The target was diaminopimelate epimerase from Bacillaceae: MNYLFHFETMKVVMIMKEEYRFRFQVHKVEESGDEYQSRDVTVFARIYNNKKDLICEGLFRVRFNAIGIYPFPADVAELISSKHLQRLLLMELKRYIKPQRKYLTPGEYKPVW

The starting antibody Fv, numbered sequentially along each chain, was: VH: EVQLVQSGAEVKKPGESLKISCKGSGYTFTEYYIGWVRQMPGKGLEWMGYIFPGFSSTRYSEKFKVQVTISADKSISTAYLQWSSLKASDTAMYYCARSGEESGPPSRFAVWGQGTLVTVSS VL: DIVMTQTPLSLSVTPGQPASISCRSSQSLVNIDVKTYLHWYLQKPGQSPQLLIYEISNRASGVPDRFSGSGSGTDFTLKISRVEAEDVGVYYCMQFYNVRATFGQGTKVEIK

Structure prediction before any mutation:
Amino acid sequence: MNYLFHFETMKVVMIMKEEYRFRFQVHKVEESGDEYQSRDVTVFARIYNNKKDLICEGLFRVRFNAIGIYPFPADVAELISSKHLQRLLLMELKRYIKPQRKYLTPGEYKPVW
Amino acid sequence: EVQLVQSGAEVKKPGESLKISCKGSGYTFTEYYIGWVRQMPGKGLEWMGYIFPGFSSTRYSEKFKVQVTISADKSISTAYLQWSSLKASDTAMYYCARSGEESGPPSRFAVWGQGTLVTVSS
Amino acid sequence: DIVMTQTPLSLSVTPGQPASISCRSSQSLVNIDVKTYLHWYLQKPGQSPQLLIYEISNRASGVPDRFSGSGSGTDFTLKISRVEAEDVGVYYCMQFYNVRATFGQGTKVEIK
Repeated sequence: MNYLFHFETMKVVMIMKEEYRFRFQVHKVEESGDEYQSRDVTVFARIYNNKKDLICEGLFRVRFNAIGIYPFPADVAELISSKHLQRLLLMELKRYIKPQRKYLTPGEYKPVW
Repeated sequence: EVQLVQSGAEVKKPGESLKISCKGSGYTFTEYYIGWVRQMPGKGLEWMGYIFPGFSSTRYSEKFKVQVTISADKSISTAYLQWSSLKASDTAMYYCARSGEESGPPSRFAVWGQGTLVTVSS
Repeated sequence: DIVMTQTPLSLSVTPGQPASISCRSSQSLVNIDVKTYLHWYLQKPGQSPQLLIYEISNRASGVPDRFSGSGSGTDFTLKISRVEAEDVGVYYCMQFYNVRATFGQGTKVEIK
């Protein structure tokens, strides 16, 4: 079994939540330059409705540091009008990043596809 | 200054291949969508599709999805539009355009290239 | 594909007079999850298109306030309160619904 297969699988998550499906990929990680040694992860996301139509795609930033994980609400509000979907996407972005934190080193990430 | 500079005019014969280019500068190329728009002589604008260069993620208009290939080379900040076999009906002006300032869907085109005129005749 | 129909296709205006351009979509552009992406572009003679209005009613940077956009659902309007000589060109609406776009056929605005 190839260990690269398992590593790449952890970078791409399809999340099914209520009437939406999310597909996340890390695009890049940067040092934020703040006093908390934060990193900013830019996540490419595709959002599908329950009919499997792609209704939205775009880039969403998530900051993390030793204190916590902070998706950027402004990035979400720019693309999403529904308050329900905004809250769900913020929550799922945080859940997506949390287990990957020690693997999210600065740099650009190759797409799994 | 954000700019999109397209390759020069092309005169081709039916059946020939062609790859035209759109070079982006003054911004981070991999963070913005590039769309392609056709304008046939004396006609209106037609959306052909887009690419997100950071992932080579493409979407095409149904009309164009089997007729052209959209690609990018992020190492030289360049997007491409390509035909494997040109037809006389491909004679048109082709524009590339970048999405707006916001990192978001390729819904609006805020920056446009100067256009590439492609003439296909026997 | 969503068809965008513009009326009129051609408009001849005396300088200083108002102009109004209609754009109608073949289906509602309303999506409860995302914004209504309906945009207007101007292509001046011999030039590349330029963004004029985005998301129905927002003026792009540098666009004079004599330009305004409105509408909802399937019906959208671009208004020019006082047409000036530099406003000559072809105006296009464009929709972006479910990550796919189409343009209207264009409206040519000329000065009488």

All structures here were generated by a model, and the effects on binding were predicted from them rather than measured.

## Round 1: heavy-chain 55, light-chain 31

Heavy-chain Phe55 to Gln was paired with light-chain Asn31 to Met. The phenylalanine lay against target Gln25, Val26, His27, Phe44 and Pro111, while the asparagine grazed target Ile55. Predicted binding was greatly reduced. The variant could not be placed reliably, but losing nonpolar cover over that patch was a plausible cause.

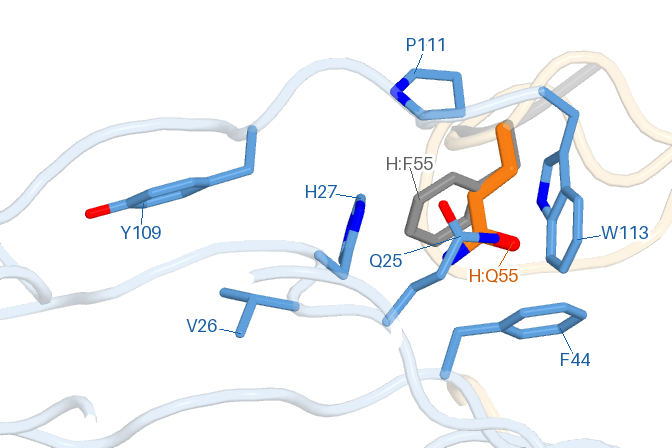
Heavy-chain Phe55 to Gln, overlaid on the parent's pose near target His27, Phe44 and Pro111, with the old side chain gray, the new one orange and target residues blue. Here and below, any dashes link polar atoms that lie close in one sampled model; only those that persist from model to model count as bonds in the text.

## Round 2: heavy-chain 50, light-chain 31

Heavy-chain Tyr50 to Met replaced a ring that packed against and hydrogen-bonded to target Glu57, and light-chain Asn31 to Tyr enlarged the residue beside target Ile55. The pair was predicted to be damaging. No dependable pose emerged, so blaming the lost hydrogen bond remained conjecture.

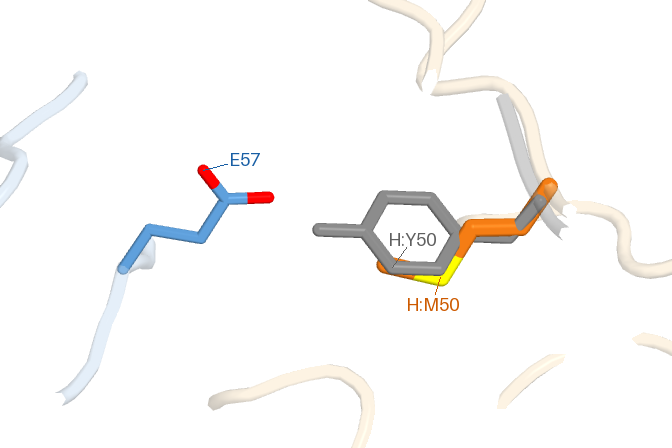
Heavy-chain Tyr50 to Met beside target Glu57.

## Round 3: heavy-chain 33 and 102

Heavy-chain Tyr33 to Phe removed a hydroxyl bonded to target Glu57, while Glu102 to Arg reversed a charge with no steady partner. The modelled interface improved greatly, and this became the parent. Phe33 packed against target Phe44, Glu57 and Gly58. Arg102 hydrogen-bonded to target Thr42 and rested on Arg61 despite their like charges. Either broader ring packing or the new loop contacts could have been responsible.

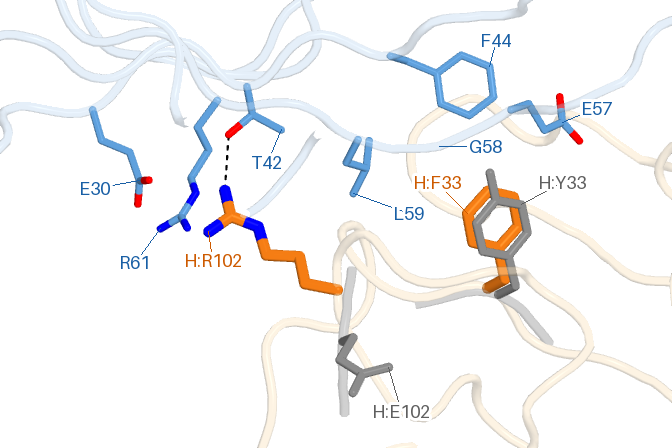
Heavy-chain Tyr33 to Phe and Glu102 to Arg among target Thr42, Phe44, Glu57 and Arg61.

## Round 4: heavy-chain 33, light-chain 99

Heavy-chain Phe33 to Tyr restored the hydroxyl, alongside light-chain Val99 to Thr, where valine touched target Leu54 and Cys56. The variant was inferior by the score. Tyrosine regained its bond to target Glu57 but left Phe44 and Gly58, and threonine held only Leu54. The hydrogen bond apparently did not repay the lost packing.

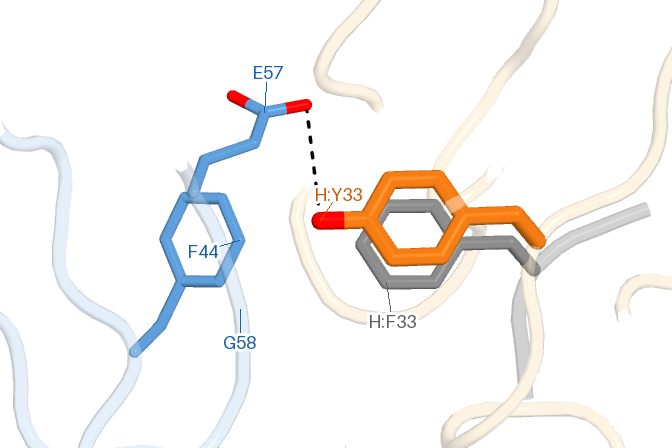
Heavy-chain Phe33 to Tyr near target Phe44, Glu57 and Gly58.

## Round 5: heavy-chain 59, light-chain 34

Heavy-chain Arg59 to Asn came with light-chain Val34 to Phe. The arginine touched target Leu54 and salt-bridged Glu57 near Arg46; the valine's backbone bonded to target Ser81. Predicted binding was essentially unchanged, and the parent stayed. Asparagine hydrogen-bonded to Glu57, and phenylalanine reached a hydrophobic target patch including Tyr20, Ile47, Ile80 and Leu85. Gains and losses may have cancelled.

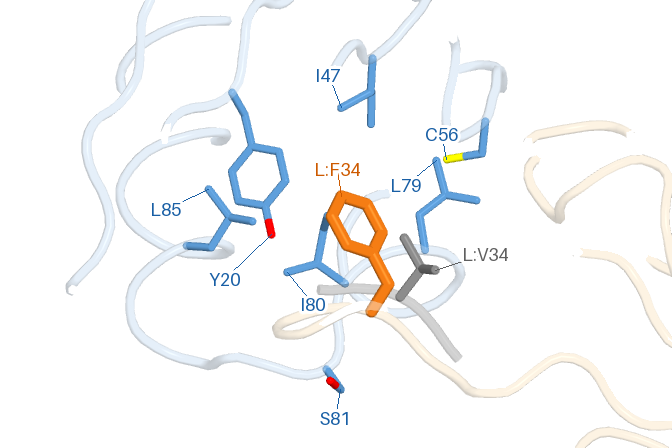
Light-chain Val34 to Phe among target Tyr20, Ile47, Ile80 and Leu85.

## Round 6: heavy-chain 33 and 101

Heavy-chain Phe33 to His changed the ring on target Phe44, Glu57 and Gly58, and Glu101 to Leu changed a residue skimming target Glu78. The modelled interface deteriorated. Leucine packed against Glu78, but histidine made only a hydrogen bond to Glu57, again suggesting that this site preferred a nonpolar ring.

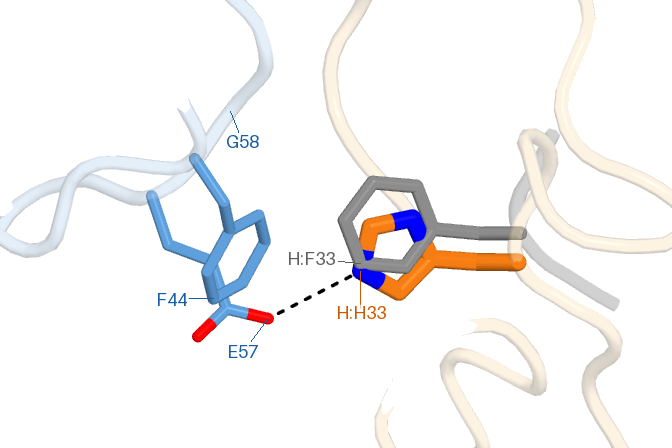
Heavy-chain Phe33 to His beside target Phe44, Glu57 and Gly58.

## Round 7: light-chain 55 and 98

Light-chain Glu55 to Arg reversed a negative charge near target Glu78, and Asn98 to Tyr enlarged a residue resting on target Ile55. The edits were predicted to be tolerated but were not kept. Arginine salt-bridged Glu78 and tyrosine stayed on Ile55. Nearby light-chain hydrogen bonds to the target backbone rearranged, perhaps offsetting the better charge match.

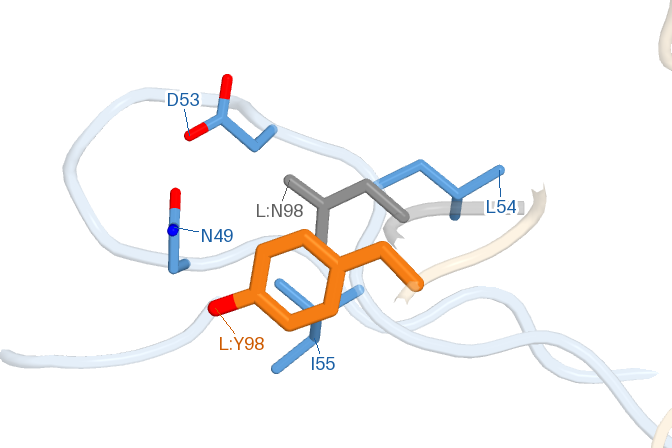
Light-chain Asn98 to Tyr near target Leu54 and Ile55.

## Round 8: heavy-chain 52, light-chain 31

Heavy-chain Phe52 to Ile replaced a ring contacting target His27, Phe44 and Leu59, together with light-chain Asn31 to Tyr beside target Ile55. Predicted binding was reduced. Neither new residue held a steady contact, and heavy-chain Phe33 and Tyr50 also lost packing, so the original ring may have supported its aromatic neighbours.

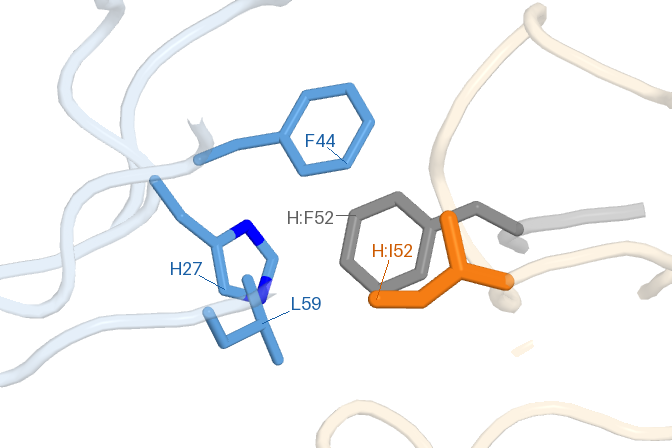
Heavy-chain Phe52 to Ile with target His27, Phe44 and Leu59.

## Round 9: heavy-chain 102, light-chain 99

Heavy-chain Arg102 to Pro altered the residue touching target Thr42 and Arg61, and light-chain Val99 to Thr the one on target Leu54 and Cys56. By the score, the result was inferior. Threonine kept both contacts and bonded to the Leu54 backbone, whereas proline found no steady partner. Proline may have constrained the loop, though threonine had now appeared in two poorer variants.

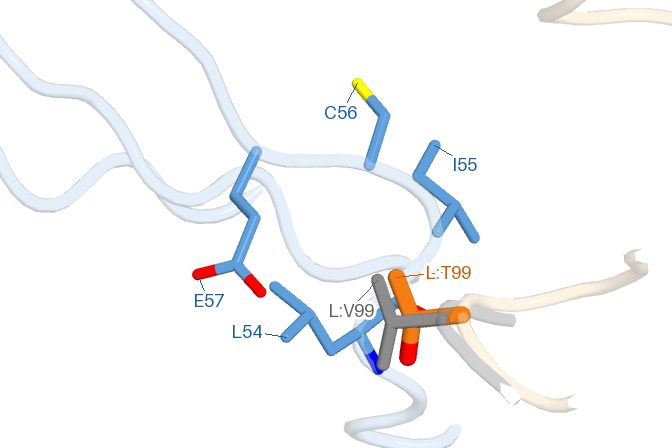
Light-chain Val99 to Thr beside target Leu54 and Cys56.

## Round 10: heavy-chain 33 and 108

Heavy-chain Phe33 to Tyr revisited the ring on target Phe44, now with Arg108 to Gly, which removed a salt bridge to target Glu78. This combination was predicted to be damaging. Tyrosine only brushed its target neighbours and glycine made no lasting contact, so both losses probably contributed.

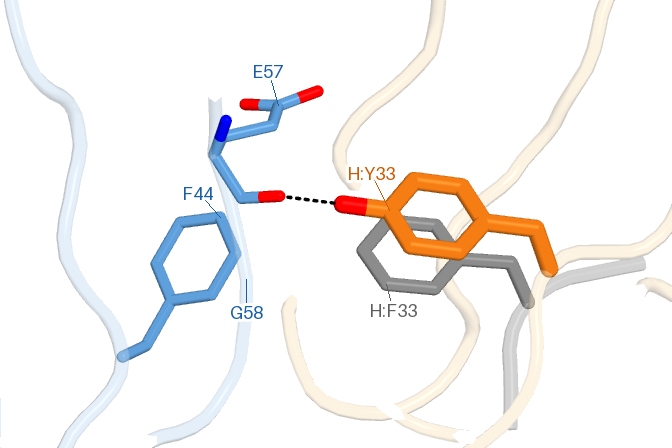
Heavy-chain Phe33 to Tyr facing target Phe44, Glu57 and Gly58.

## Round 11: heavy-chain 31 and 101

Heavy-chain Glu31 to Asp shortened an acid that salt-bridged target Lys28 but lay near Glu30. Heavy-chain Glu101 to Gly removed another beside target Glu78. Predicted binding was improved, and both edits were carried forward. Aspartate kept the bridge, hydrogen-bonded to target His27 and cleared Glu30; glycine had no steady contact. Less repulsion at either site could have helped.

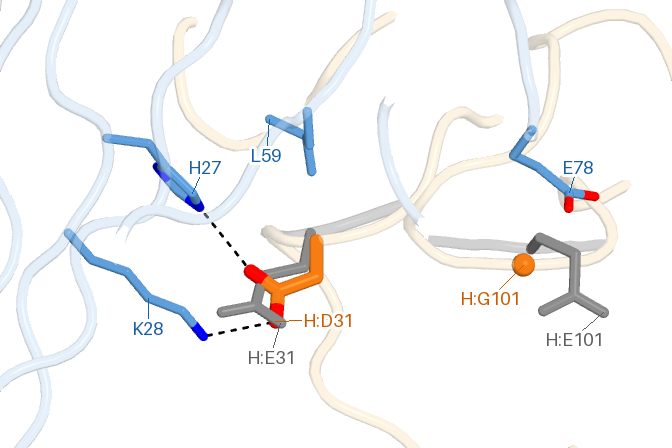
Heavy-chain Glu31 to Asp and Glu101 to Gly with target His27, Lys28 and Glu78.

## Round 12: heavy-chain 59 and 102

The heavy-chain edits were Arg59 to Asn and Arg102 to Met. The first arginine bridged target Glu57 near Arg46; the second now sat near target Lys28 and Arg61. Predicted binding was about unchanged, leaving the parent in place. Asparagine hydrogen-bonded to Glu57 and methionine grazed target Leu59. Relief of repulsion may have balanced the lost bridge.

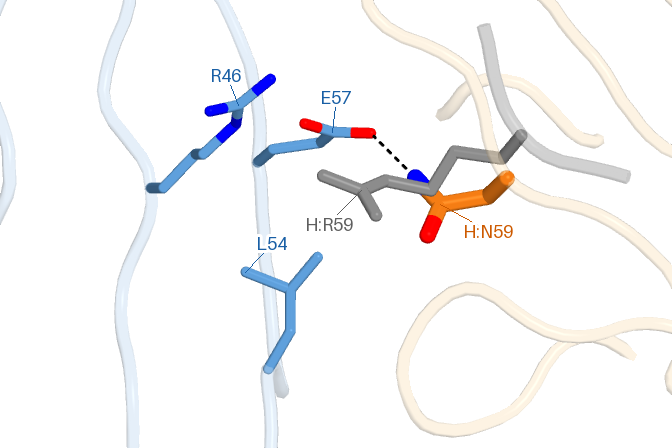
Heavy-chain Arg59 to Asn near target Arg46, Leu54 and Glu57.

## Round 13: heavy-chain 55 and 103

Heavy-chain Phe55 to Arg was combined with Ser103 to Gly. The ring covered target Gln25, His27, Phe44, Pro111 and Trp113, and the serine touched target Asp75 and Glu78. The modelled interface deteriorated. Arginine bonded to Gln25 but lost His27 and Trp113, while glycine made a backbone hydrogen bond with target Leu59. A charge probably suited the ring-rich patch poorly.

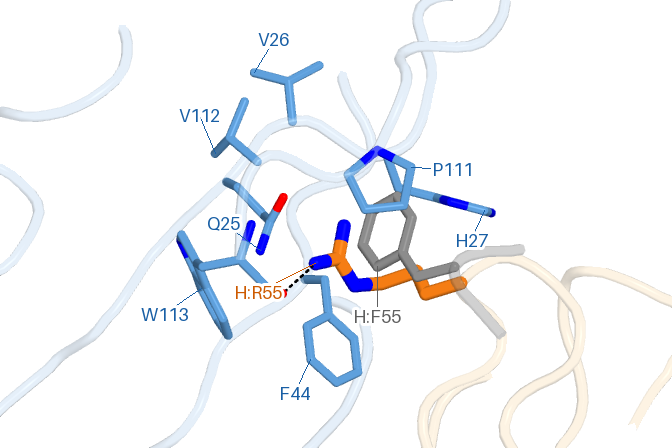
Heavy-chain Phe55 to Arg among target Gln25, Phe44, Pro111 and Trp113.

## Round 14: heavy-chain 31 and 104

Heavy-chain Asp31 to Glu lengthened the partner of target His27 and Lys28, and Gly104 to Arg added a side chain where glycine skimmed target Glu78 and Leu79. The pair proved inferior by the score. Arginine salt-bridged Glu78, and glutamate kept Lys28 but lost the His27 bond. That loss, or reduced loop flexibility, may have outweighed the new bridge.

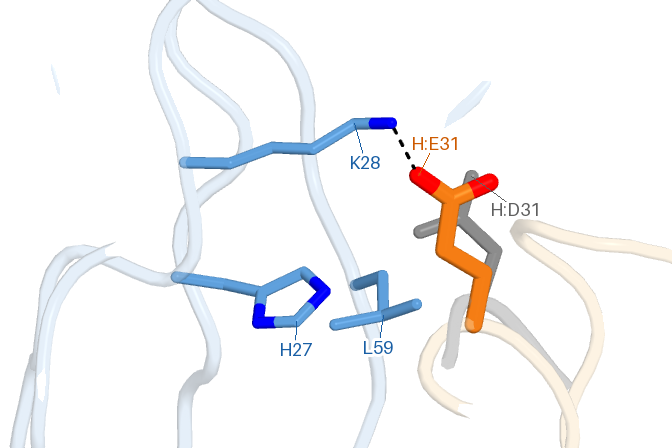
Heavy-chain Asp31 to Glu beside target His27 and Lys28.

## Round 15: heavy-chain 30 and 108

Heavy-chain Thr30 to Asp changed a residue hydrogen-bonded to target His27 and Glu108, while Arg108 to Tyr replaced the salt-bridge partner of target Glu78. Predicted binding was reduced. Aspartate put a negative charge beside target Glu108, and tyrosine made no steady contact. Both edits seemed to match these acidic sites less well.

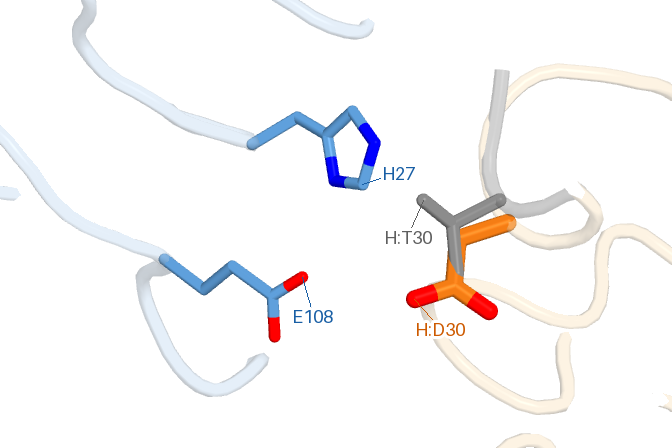
Heavy-chain Thr30 to Asp near target His27 and Glu108.

## Round 16: heavy-chain 55, light-chain 97

Heavy-chain Phe55 to Leu changed the residue covering the patch around target Phe44 and Pro111. Light-chain Tyr97 to Phe changed one without steady target contact. Together they were predicted to be advantageous and became the parent. Leucine kept the same partners, the new phenylalanine stayed unengaged, and heavy-chain Arg102 left target Arg61 to salt-bridge Glu30. Leucine may have fitted more comfortably, but contacts at the edited sites did not explain the gain.

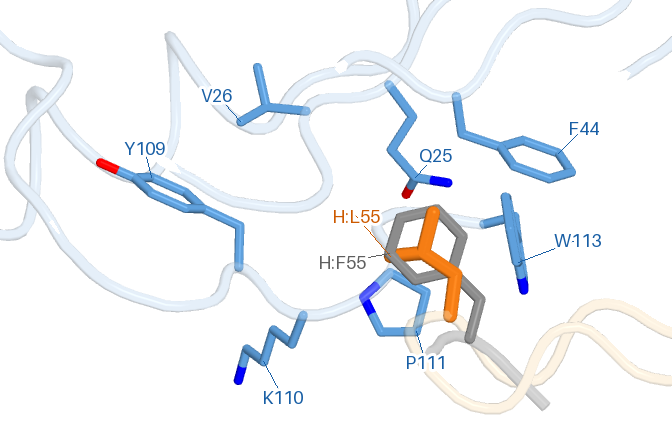
Heavy-chain Phe55 to Leu among target Gln25, Phe44, Pro111 and Trp113.

## Round 17: heavy-chain 55, light-chain 32

Heavy-chain Leu55 to Tyr, on that same patch, accompanied light-chain Ile32 to Thr, at a residue brushing target Ser81 and Ser82. The modelled interface deteriorated sharply. Tyrosine bonded to target Gln25 but lost His27, threonine kept the faint contacts, and heavy-chain Arg102 lost its bridge. A polar group again seemed ill-suited to the patch.

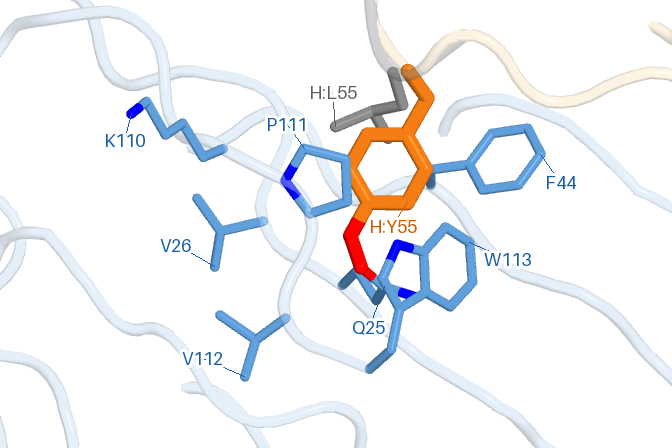
Heavy-chain Leu55 to Tyr near target Gln25, Phe44, Pro111 and Trp113.

## What the predictions favored

The best design came from round 16 and was far superior to the start by the score. It carried heavy-chain Asp31, Phe33, Leu55, Gly101 and Arg102, plus light-chain Phe97: VH: EVQLVQSGAEVKKPGESLKISCKGSGYTFTDYFIGWVRQMPGKGLEWMGYIFPGLSSTRYSEKFKVQVTISADKSISTAYLQWSSLKASDTAMYYCARSGGRSGPPSRFAVWGQGTLVTVSS VL: DIVMTQTPLSLSVTPGQPASISCRSSQSLVNIDVKTYLHWYLQKPGQSPQLLIYEISNRASGVPDRFSGSGSGTDFTLKISRVEAEDVGVYYCMQFFNVRATFGQGTKVEIK

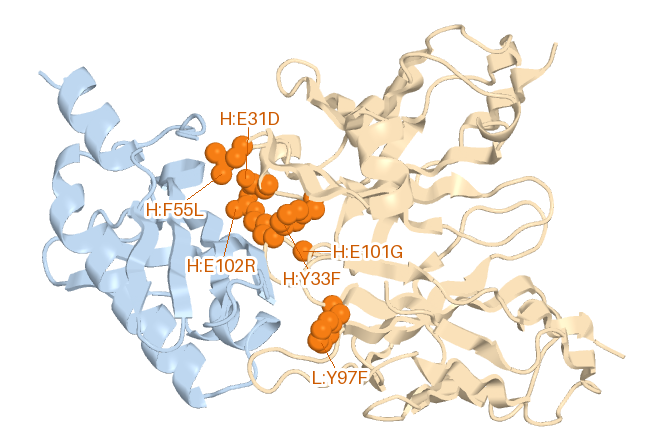
The final complex, with the target pale blue, the binder pale orange and side chains differing from the start as orange spheres.

Because edits came in pairs, preferences at single positions remained inferences. The predictions favored a nonpolar cluster around target Phe44, built from heavy-chain Phe33, Phe52 and Leu55. Around it they favored matched polar partners on the heavy chain: a short acid at 31 for target His27 and Lys28, threonine at 30 for target Glu108, tyrosine at 50 for target Glu57, and arginine at 108 for target Glu78. Light-chain Val99 supplied nonpolar packing on target Leu54 and Cys56, while light-chain Asp33, Lys35 and Tyr37, never edited, hydrogen-bonded along the target backbone between Ala77 and Ser82.

Heavy-chain 59 and 102 accepted asparagine and methionine together, and light-chain 34, 55 and 98 accepted larger residues without net gain. The predictions argued against polar or charged groups at heavy-chain 33 and 55, even ones that made hydrogen bonds, and against proline at heavy-chain 102 or heavy-chain acids placed beside target acids.